The target is a HicB family protein from Thermodesulfobacteriota, possibly a single domain of it.

Target sequence: METYYAGFIPCEGSVSVIFPDVPGCATWGETMEHAFAMAVDALAGHLEVLADDNDPIPQPSTYEVAWEKLRAESAALDFGPLPEGTVVHPVPAPDLDMRTKQVSVSFSKYKLDMIDRKAKAAGMTRSGFLAAAASVYEGQV

Starting nanobody, numbered sequentially along the chain: QVQLVESGGGLVQVGGSLRLSCVVSGSITTFASLGWYRQAPGKRREMVADIESNGRKYYAGSVKGRFTISRDNAKKTSYLQMNNVKPEDTGVYYCRLQYFPVYWGQGTQVTVSS

Here is the predicted structure of the unmutated complex.
């Protein structure tokens, strides 16, 4: 399991989360605990999108390099010193095994025909459509 | 050095539509969220909609189904599409950027008239 260091930066009534090694990946939470949960989710989602698009997966750096990058970005934006209470903490990333695995699933003919029609209309393979649909499924409670 | 500039506010009739824009200027390349808050006279500022860097969207219950938030990362712009507006949507709409500090725009007035 890979980990990426994130900066957890106190703000007014919130905690901003920045991933120095993953450009464009940021989130926030109302408390440190909430921000960490959001960080795990944001990192997973960002890396999954990169993998799905066949974009390079950035390599995590060390604690010291992550701090250096965070301070450099703050300086480049002219924010001044990082706020007191800023921490850099490891965040677990999912195992992104990109190799295709063959699996078997069963559907009624009616459901499979529906799936294939929707996949074709979207310009996707059956597998691609099912993966995309699962990614947006929220469930009903 | 980071500034938020709202535009698109104004007078709109009940049931009408309006689109607000918020442009982020400066050298910032990443931010946690870029959202919209509003304040009616005599009321607290409330969240209307928010969109995170990963594209996840949040809406206040009072606007869900009527308003749509979106962003254009290349233009560093957030949009709030306001449809089927109601008198209670009247207020000053503020853009909010969550990053190191929280940044606020100066606000744009939306007035819903009957």
């Amino acid at each position: 399991m890979e980990t990426y260091y994130a900066g957890f930066i106190p703000c007014e009534g919130s905690v901003s989360v920045i991933f120095p090694d993953v450009p464009g990946c940021a989130t926030w939470g109302e408390t440190m605990e909430h921000a960490f949960a959001m960080a795990v989710d944001a990192l997973a989602g960002h890396l999954e999108v990169l993998a799905d698009d066949n974009d390079p997966i950035p390599q995590p750096s060390t604690y010291e390099v992550a701090w250096e990058k965070l301070r450099a970005e703050s300086a480049a934006l002219d924010f001044g010193p990082l706020p007191e209470g800023t921490v850099v903490h490891p965040v677990p990333a999912p195992d992104l095994d990109m190799r295709t695995k063959q699996v078997s699933v069963s559907f009624s003919k009616y459901k499979l025909d529906m799936i294939d029609r929707k996949a074709k209309a979207a310009g996707m393979t059956r597998s691609g459509f099912l993966a995309a649909a699962a990614s947006v499924y929220e469930g009903q409670v | 050095q980071v500034q938020l500039v709202e535009s698109g506010g104004g007078l709109v009739q009940v049931g009408g539509s309006l689109r607000l824009s918020c442009v982020v200027s400066g050298s910032i390349t990443t931010f946690a969220s870029l959202g919209w808050y509003r304040q009616a006279p005599g009321k607290r500022r409330e969240m209307v909609a928010d969109i995170e860097s990963n594209g996840r969207k949040y809406y206040a219950g009072s606007v869900k189904g009527r308003f749509t938030i979106s962003r254009d990362n290349a233009k560093k712009t957030s949009y709030l599409q306001m449809n089927n507006v109601k008198p209670e949507d009247t207020g000053v709409y503020y853009c909010r950027l969550q990053y190191f500090p929280v940044y606020w725009g100066q606000g744009t007035q939306v007035t819903v008239s009957s």

Every structure and binding effect described here is computed, not measured.

## Step 1: T30Y, E52Q, Y99F

The binder's Thr30 (CDR1) rests against target Gly24, and Glu52 (CDR2) hydrogen-bonds to target Thr27. Tyr99 (CDR3) lies against the target's Ile18, Leu77 and Phe79 and hydrogen-bonds to its Glu73 and, through the backbone, Ser16. Relative to the starting design, these mutations make the predicted interaction stronger, and all three enter the running best.

Tyr30 extends to target Ala26 and Glu73, taking over the Glu73 hydrogen bond, while Phe99 keeps tyrosine's other contacts. Gln52 holds its bond and adds target Met38, and binder Asp50 gains a bond to target Trp28. Broader contact may explain the gain, but no mutation can be credited alone.

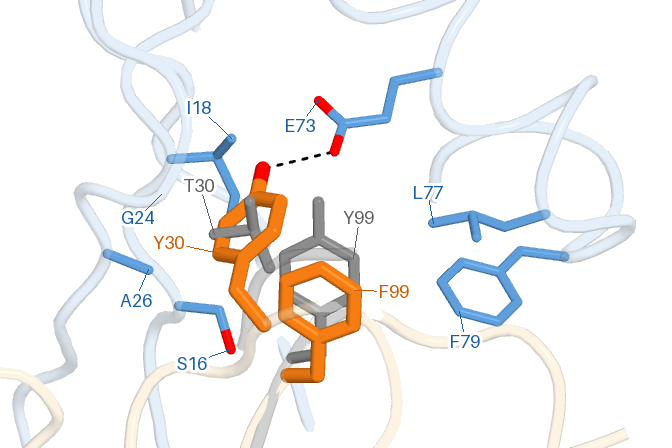
Y99F and T30Y near target Ile18, Gly24, Glu73 and Phe79, with old side chains gray, new ones orange and target residues blue. Dashes in these pictures mark polar contacts in a single prediction; a bond that most other predictions lack is treated as absent in the text.

## Step 2: A32L, Q98Y, Y103F

Ala32 (CDR1) sits against the target strand at Ala26, Thr27 and Trp28. In CDR3, Gln98 hydrogen-bonds to target Ser14 and Ser16 and contacts Trp28, while Tyr103 grazes target Phe79. My read on this set: probably a large loss in predicted affinity.

No reliable complex emerges, and the set is dropped. Added bulk at 32 or 98 could crowd the target's strands.

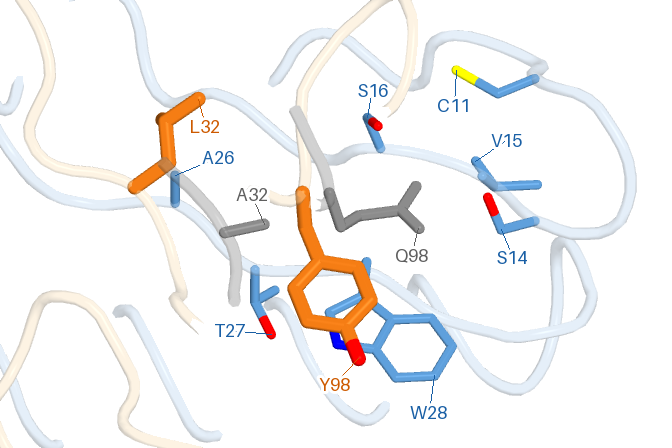
Q98Y and A32L beside target Ser14, Ser16, Ala26 and Trp28.

## Step 3: Y30F

Tyr30 contacts target Gly24, Ala26 and Glu73, hydrogen-bonding to the last. For this binder, Y30F is predicted to hinder binding.

Phe30 keeps Gly24 and Ala26 but loses Glu73. Only the hydroxyl is removed, so its bond to that helix carboxylate likely matters. Tyr30 stays.

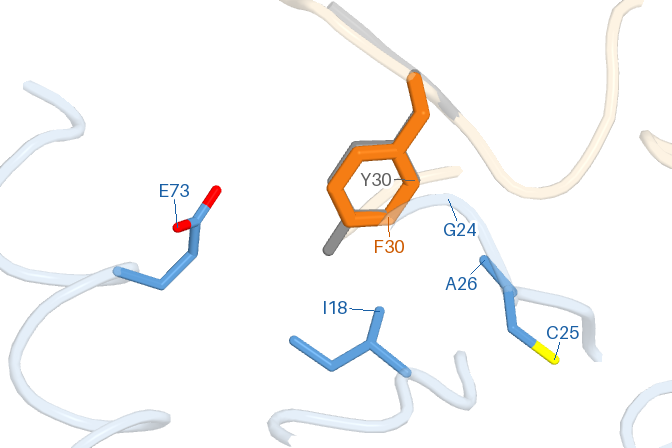
Y30F with target Gly24, Ala26 and Glu73.

## Step 4: Y30R, D50Y, Y58F

Tyr30 bonds to target Glu73; in CDR2, Asp50 bonds to target Trp28 and Tyr58 brushes target Met38. With the running best as reference, predicted affinity decreases sharply.

The binder cannot be placed with confidence, so the cause is unresolved and nothing is kept.

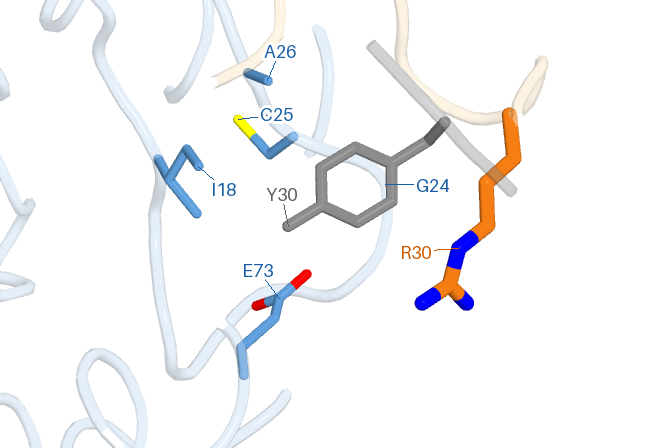
Y30R near target Gly24, Ala26 and Glu73.

## Step 5: A32L

Here only Ala32 changes, where its methyl meets target Ala26, Thr27 and Trp28. Relative to the running best, A32L makes the modelled interaction much weaker.

There is no dependable bound structure, probably because leucine cannot fit so close to the strand. Ala32 stays, and this mutation alone could account for step 2.

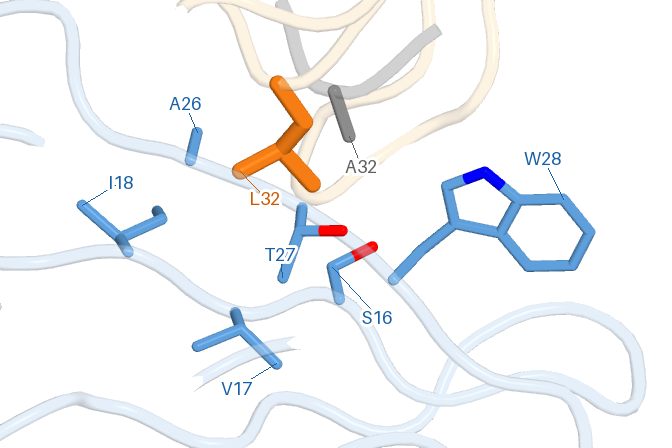
A32L against target Ala26, Thr27 and Trp28.

## Step 6: Y30D

Tyr30 spans the target from Gly24 to Glu73. My read on Y30D: probably a large drop in computed affinity.

The binding mode becomes uncertain, and the mutation is discarded. Aspartate removes the ring and brings negative charge toward target Glu73, both plausibly costly.

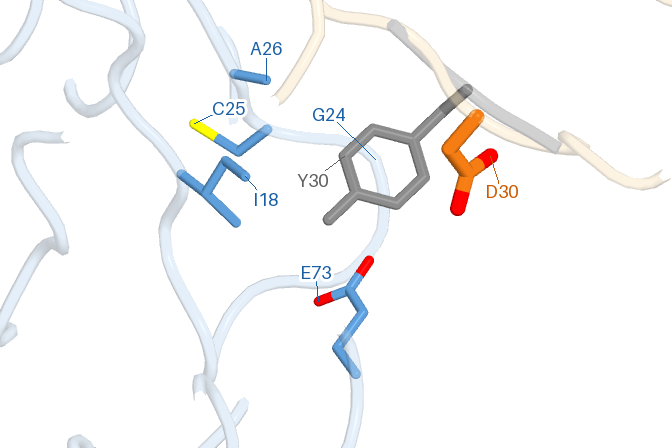
Y30D near target Gly24, Ala26 and Glu73.

## Step 7: I28L

Ile28 (CDR1) makes only glancing contact with target Phe79. For this binder, I28L is expected to hinder binding.

Leu28 grazes target Leu77 instead, and binder Ala32 loses its contact with target Trp28. The different branching may shift CDR1, so Ile28 is retained.

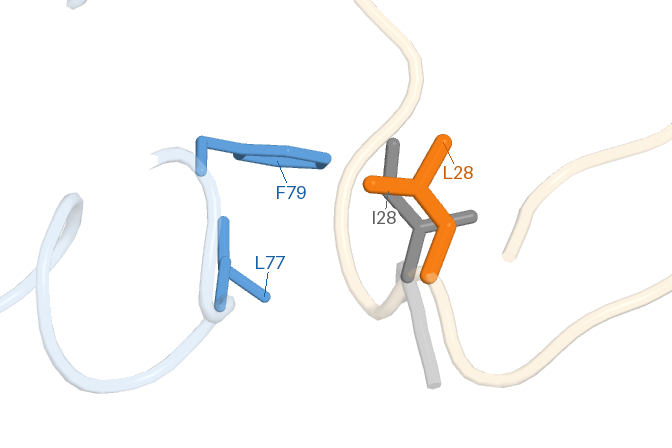
I28L beside target Leu77 and Phe79.

## Step 8: V102A

Val102 (CDR3) lightly touches target Cys11 and Ser14. Predicted affinity following V102A falls far below that of the running best.

No trustworthy complex is obtained, and Val102 stays. Such faint contacts do not explain the loss; a branched side chain may help shape CDR3.

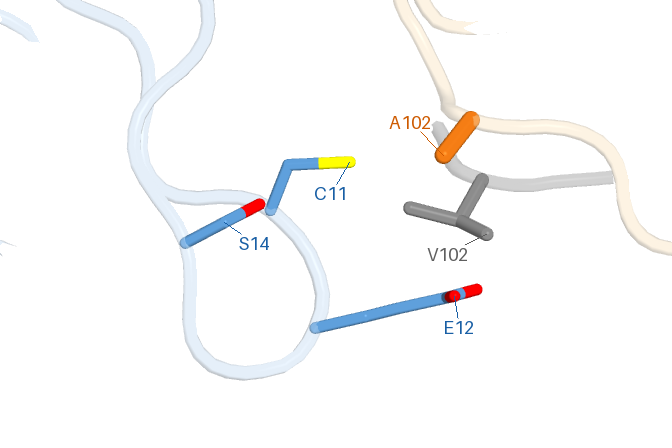
V102A near target Cys11, Glu12 and Ser14.

## Step 9: Y30Q, S33T, V102I

Tyr30 bonds to target Glu73, Ser33 (CDR1) bonds to target Trp28, and Val102 skims target Cys11 and Ser14. Relative to the running best, the set makes the predicted interaction much weaker.

The binder's placement is unreliable, and all three are dropped. Disturbing two CDR1 hydrogen bonds is a possible cause, though neither change is isolated.

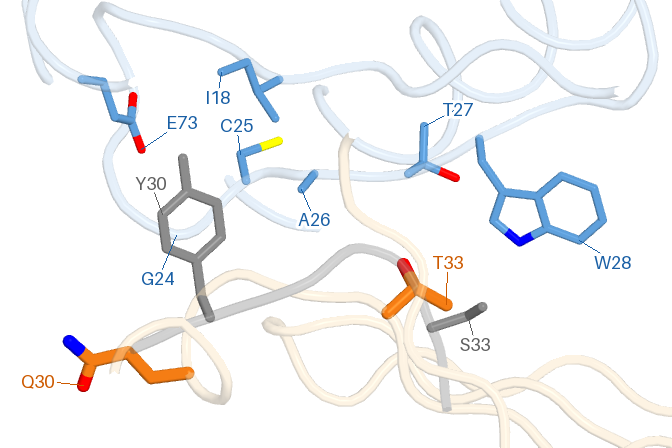
Y30Q and S33T with target Ala26, Trp28 and Glu73.

## Step 10: S27G, F31V, R96L

These residues only brush the target: Ser27 (CDR1) at Leu77, Phe31 (CDR1) at Ala26, and Arg96 (CDR3) at Ser14 and Trp28. My read: probably a large loss in modelled affinity.

No convincing complex forms, and none is kept. The contacts offer little explanation, though these residues may support the binder's own loops.

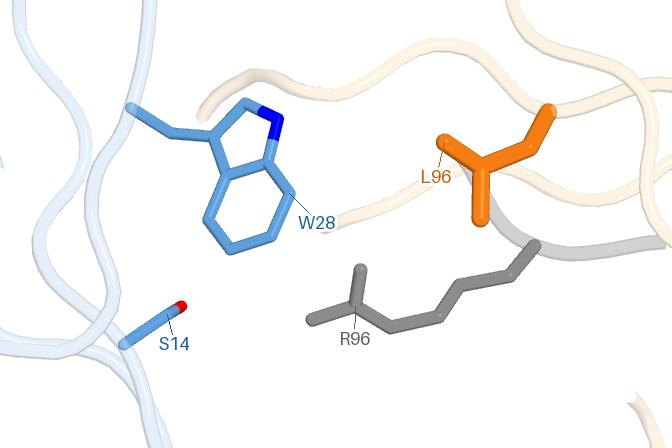
R96L beside target Ser14 and Trp28.

## Step 11: Y30H

Tyr30 lays its ring against target Gly24 and Ala26 and offers its hydroxyl to Glu73. For this binder, Y30H is predicted to hinder binding severely.

The bound position is unresolved, and tyrosine remains. Histidine may be too short to reach Glu73, although that alone would not explain why it fares worse than phenylalanine.

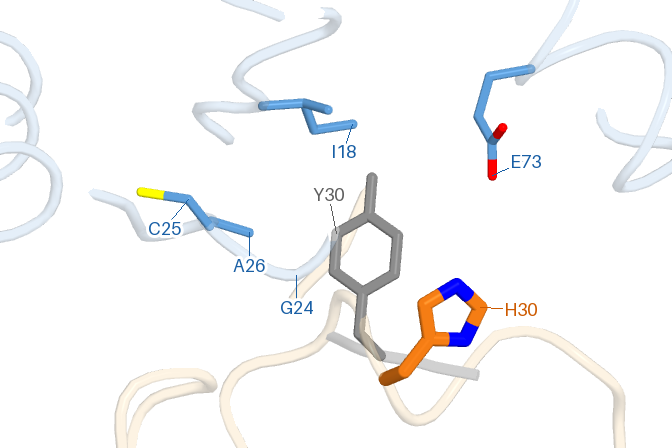
Y30H near target Gly24, Ala26 and Glu73.

## Step 12: I28V, R56H, F99W

Ile28 grazes target Phe79, Arg56 (CDR2) forms a salt bridge with target Asp41, and Phe99 nestles against target Ile18, Leu77 and Phe79. With the running best as reference, computed affinity decreases steeply.

No credible complex results, and the set is dropped. Either a broken salt bridge or an oversized ring at 99 could be responsible.

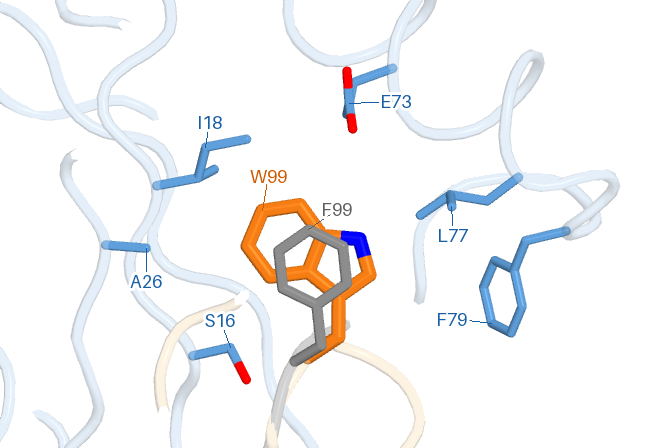
F99W among target Ile18, Leu77 and Phe79.

## Step 13: P101R

Pro101 (CDR3) leans against Phe79 in a target loop. Relative to the running best, P101R makes the predicted interaction much stronger, and it is carried forward.

Arg101 hydrogen-bonds to the Phe79 backbone, while binder Val2 and Ile28 regain contacts with target Phe79 and Leu77, respectively. Proline has no hydrogen-bond donor and restricts the backbone, so arginine may both secure this loop and let its neighbors settle closer.

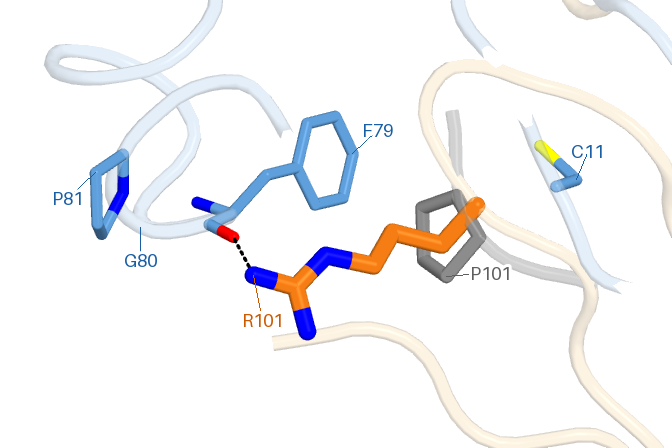
P101R beside target Phe79, Gly80 and Pro81.

## Step 14: D50Q

Asp50 hydrogen-bonds to target Trp28. My read on D50Q: probably a loss in predicted affinity.

Gln50 keeps the bond and also presses against Trp28, but binder Ser33 loses its own bond there, and Val2 and Ile28 lose target Phe79 and Leu77. The longer side chain may nudge the binder out of position. Asp50 stays.

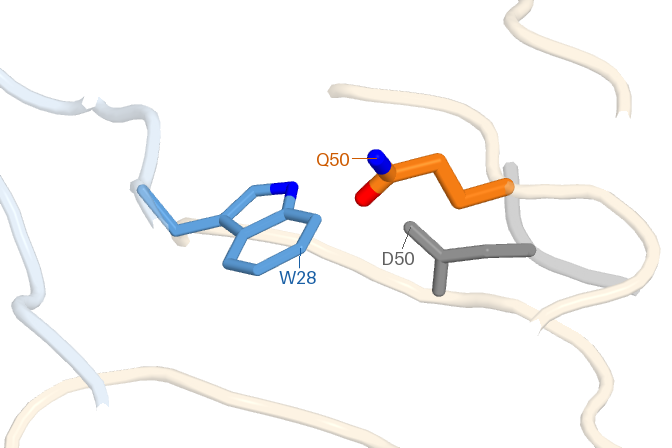
D50Q next to target Trp28.

## Step 15: Y30V, F99I, F100I

Tyr30 bonds to target Glu73, and Phe99 contacts target Ile18, Leu77 and Phe79. Phe100 (CDR3) fills a largely hydrophobic pocket formed by target Ile9, Ile18, Leu70, Glu73, Ser74, Phe79 and Leu82. For this binder, the set is predicted to hinder binding greatly, and it is not kept.

Val30 reaches only Gly24, and Ile99 loses Ile18 and Leu77. Ile100 gains a backbone bond to target Ser16 but loses Leu70, Glu73 and Leu82. Together, the smaller side chains probably underfill the site.

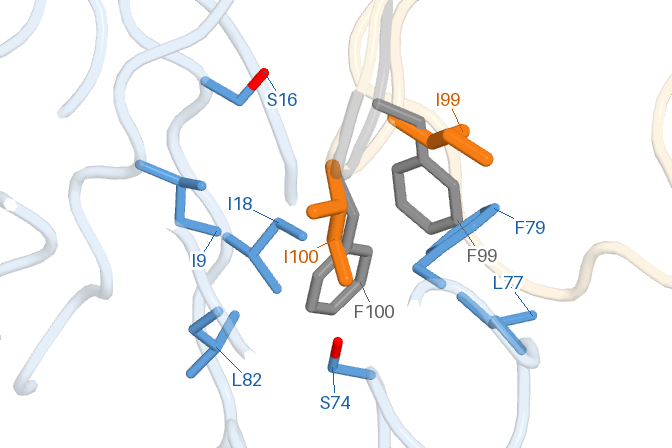
F100I and F99I among target Ile9, Ile18, Leu77, Phe79 and Leu82.

## Step 16: Y30T, S33G, F99Y

Tyr30 and Ser33 bond to target Glu73 and Trp28, respectively, while Phe99 lies against target Ile18, Leu77 and Phe79. With the running best as reference, modelled affinity decreases, and the set is dropped.

Tyr99 takes back the Glu73 bond and adds Ala26, but loses Phe79. Thr30 and Gly33 only skim Gly24 and Trp28, and binder Val2 and Ile28 lose contacts. Reaching Glu73 from 99 apparently does not offset these losses.

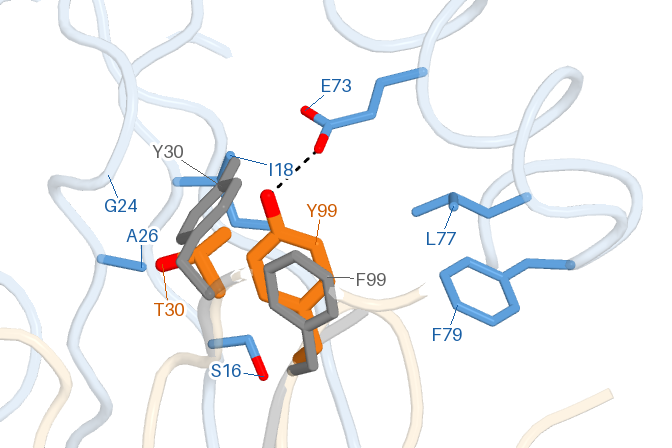
F99Y and Y30T with target Gly24, Ala26, Glu73 and Phe79.

## Step 17: Y30R, V102I, Y103R

Tyr30 bonds to target Glu73, while Val102 and Tyr103 now rest against target Cys11 and Phe79. Relative to the running best, the set makes the predicted interaction neither clearly stronger nor weaker, and it is not adopted.

Arg30 finds no stable partner, Ile102 adds target Glu12, and Arg103 keeps Phe79. Binder Phe31, Asp50 and Gln52 gain contacts as Val2 and Ala32 lose some. These shifts may cancel, so Tyr30 appears replaceable in this combination, with Arg101 present.

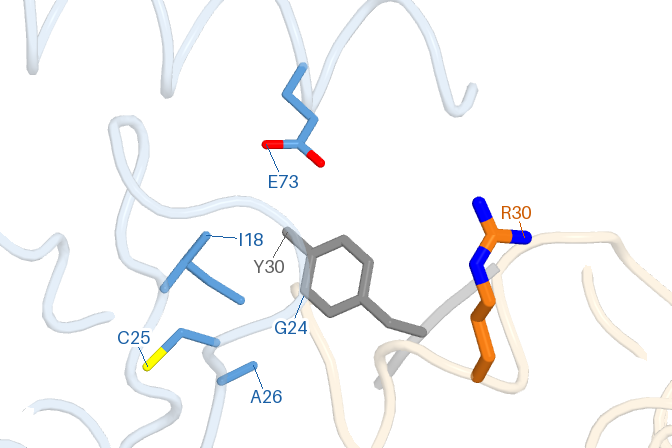
Y30R near target Gly24, Ala26 and Glu73.

## What the predictions favor

The best design comes from step 13 and carries T30Y, E52Q, Y99F and P101R. Its complex is confidently modelled, and it is predicted to bind far better than the start.

Final sequence: QVQLVESGGGLVQVGGSLRLSCVVSGSITYFASLGWYRQAPGKRREMVADIQSNGRKYYAGSVKGRFTISRDNAKKTSYLQMNNVKPEDTGVYYCRLQFFRVYWGQGTQVTVSS

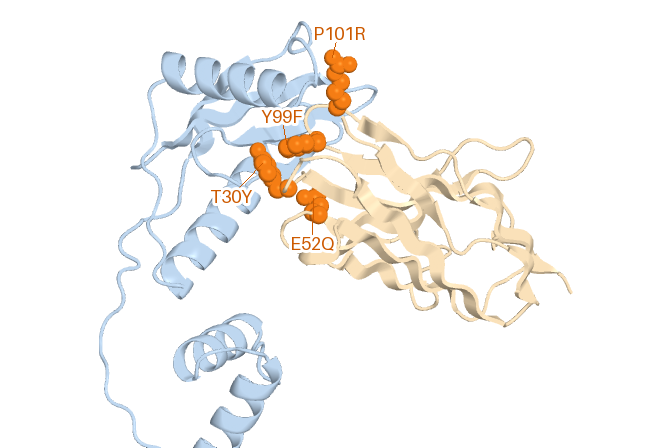
The whole final complex, with the target pale blue, the binder pale orange and side chains that differ from the start as orange spheres.

The predictions favor aromatic rings at binder positions 99 and 100, covering the target's hydrophobic surface around Ile18, Leu77 and Phe79, although that evidence comes from combined mutations. The clearest single gain is Arg101, which bonds to the target's Phe79 backbone. At binder position 30, tyrosine beats every lone substitution tried, probably by combining ring contact with a hydrogen bond to target Glu73.

Along the target's Ala26 to Trp28 strand, the favored binder has a small Ala32 and polar partners in Ser33, Asp50, Gln52 and Ser53. It also keeps Gln98 bonded to target Ser14 and Ser16 and Arg56 paired with target Asp41, though neither is tested alone.

The changes to avoid in the binder are bulk at 32, aspartate or histidine at 30, glutamine at 50, and shrinking the aromatic side chains together. Lightly contacting positions also need care, since I28L and V102A each lower predicted affinity on their own.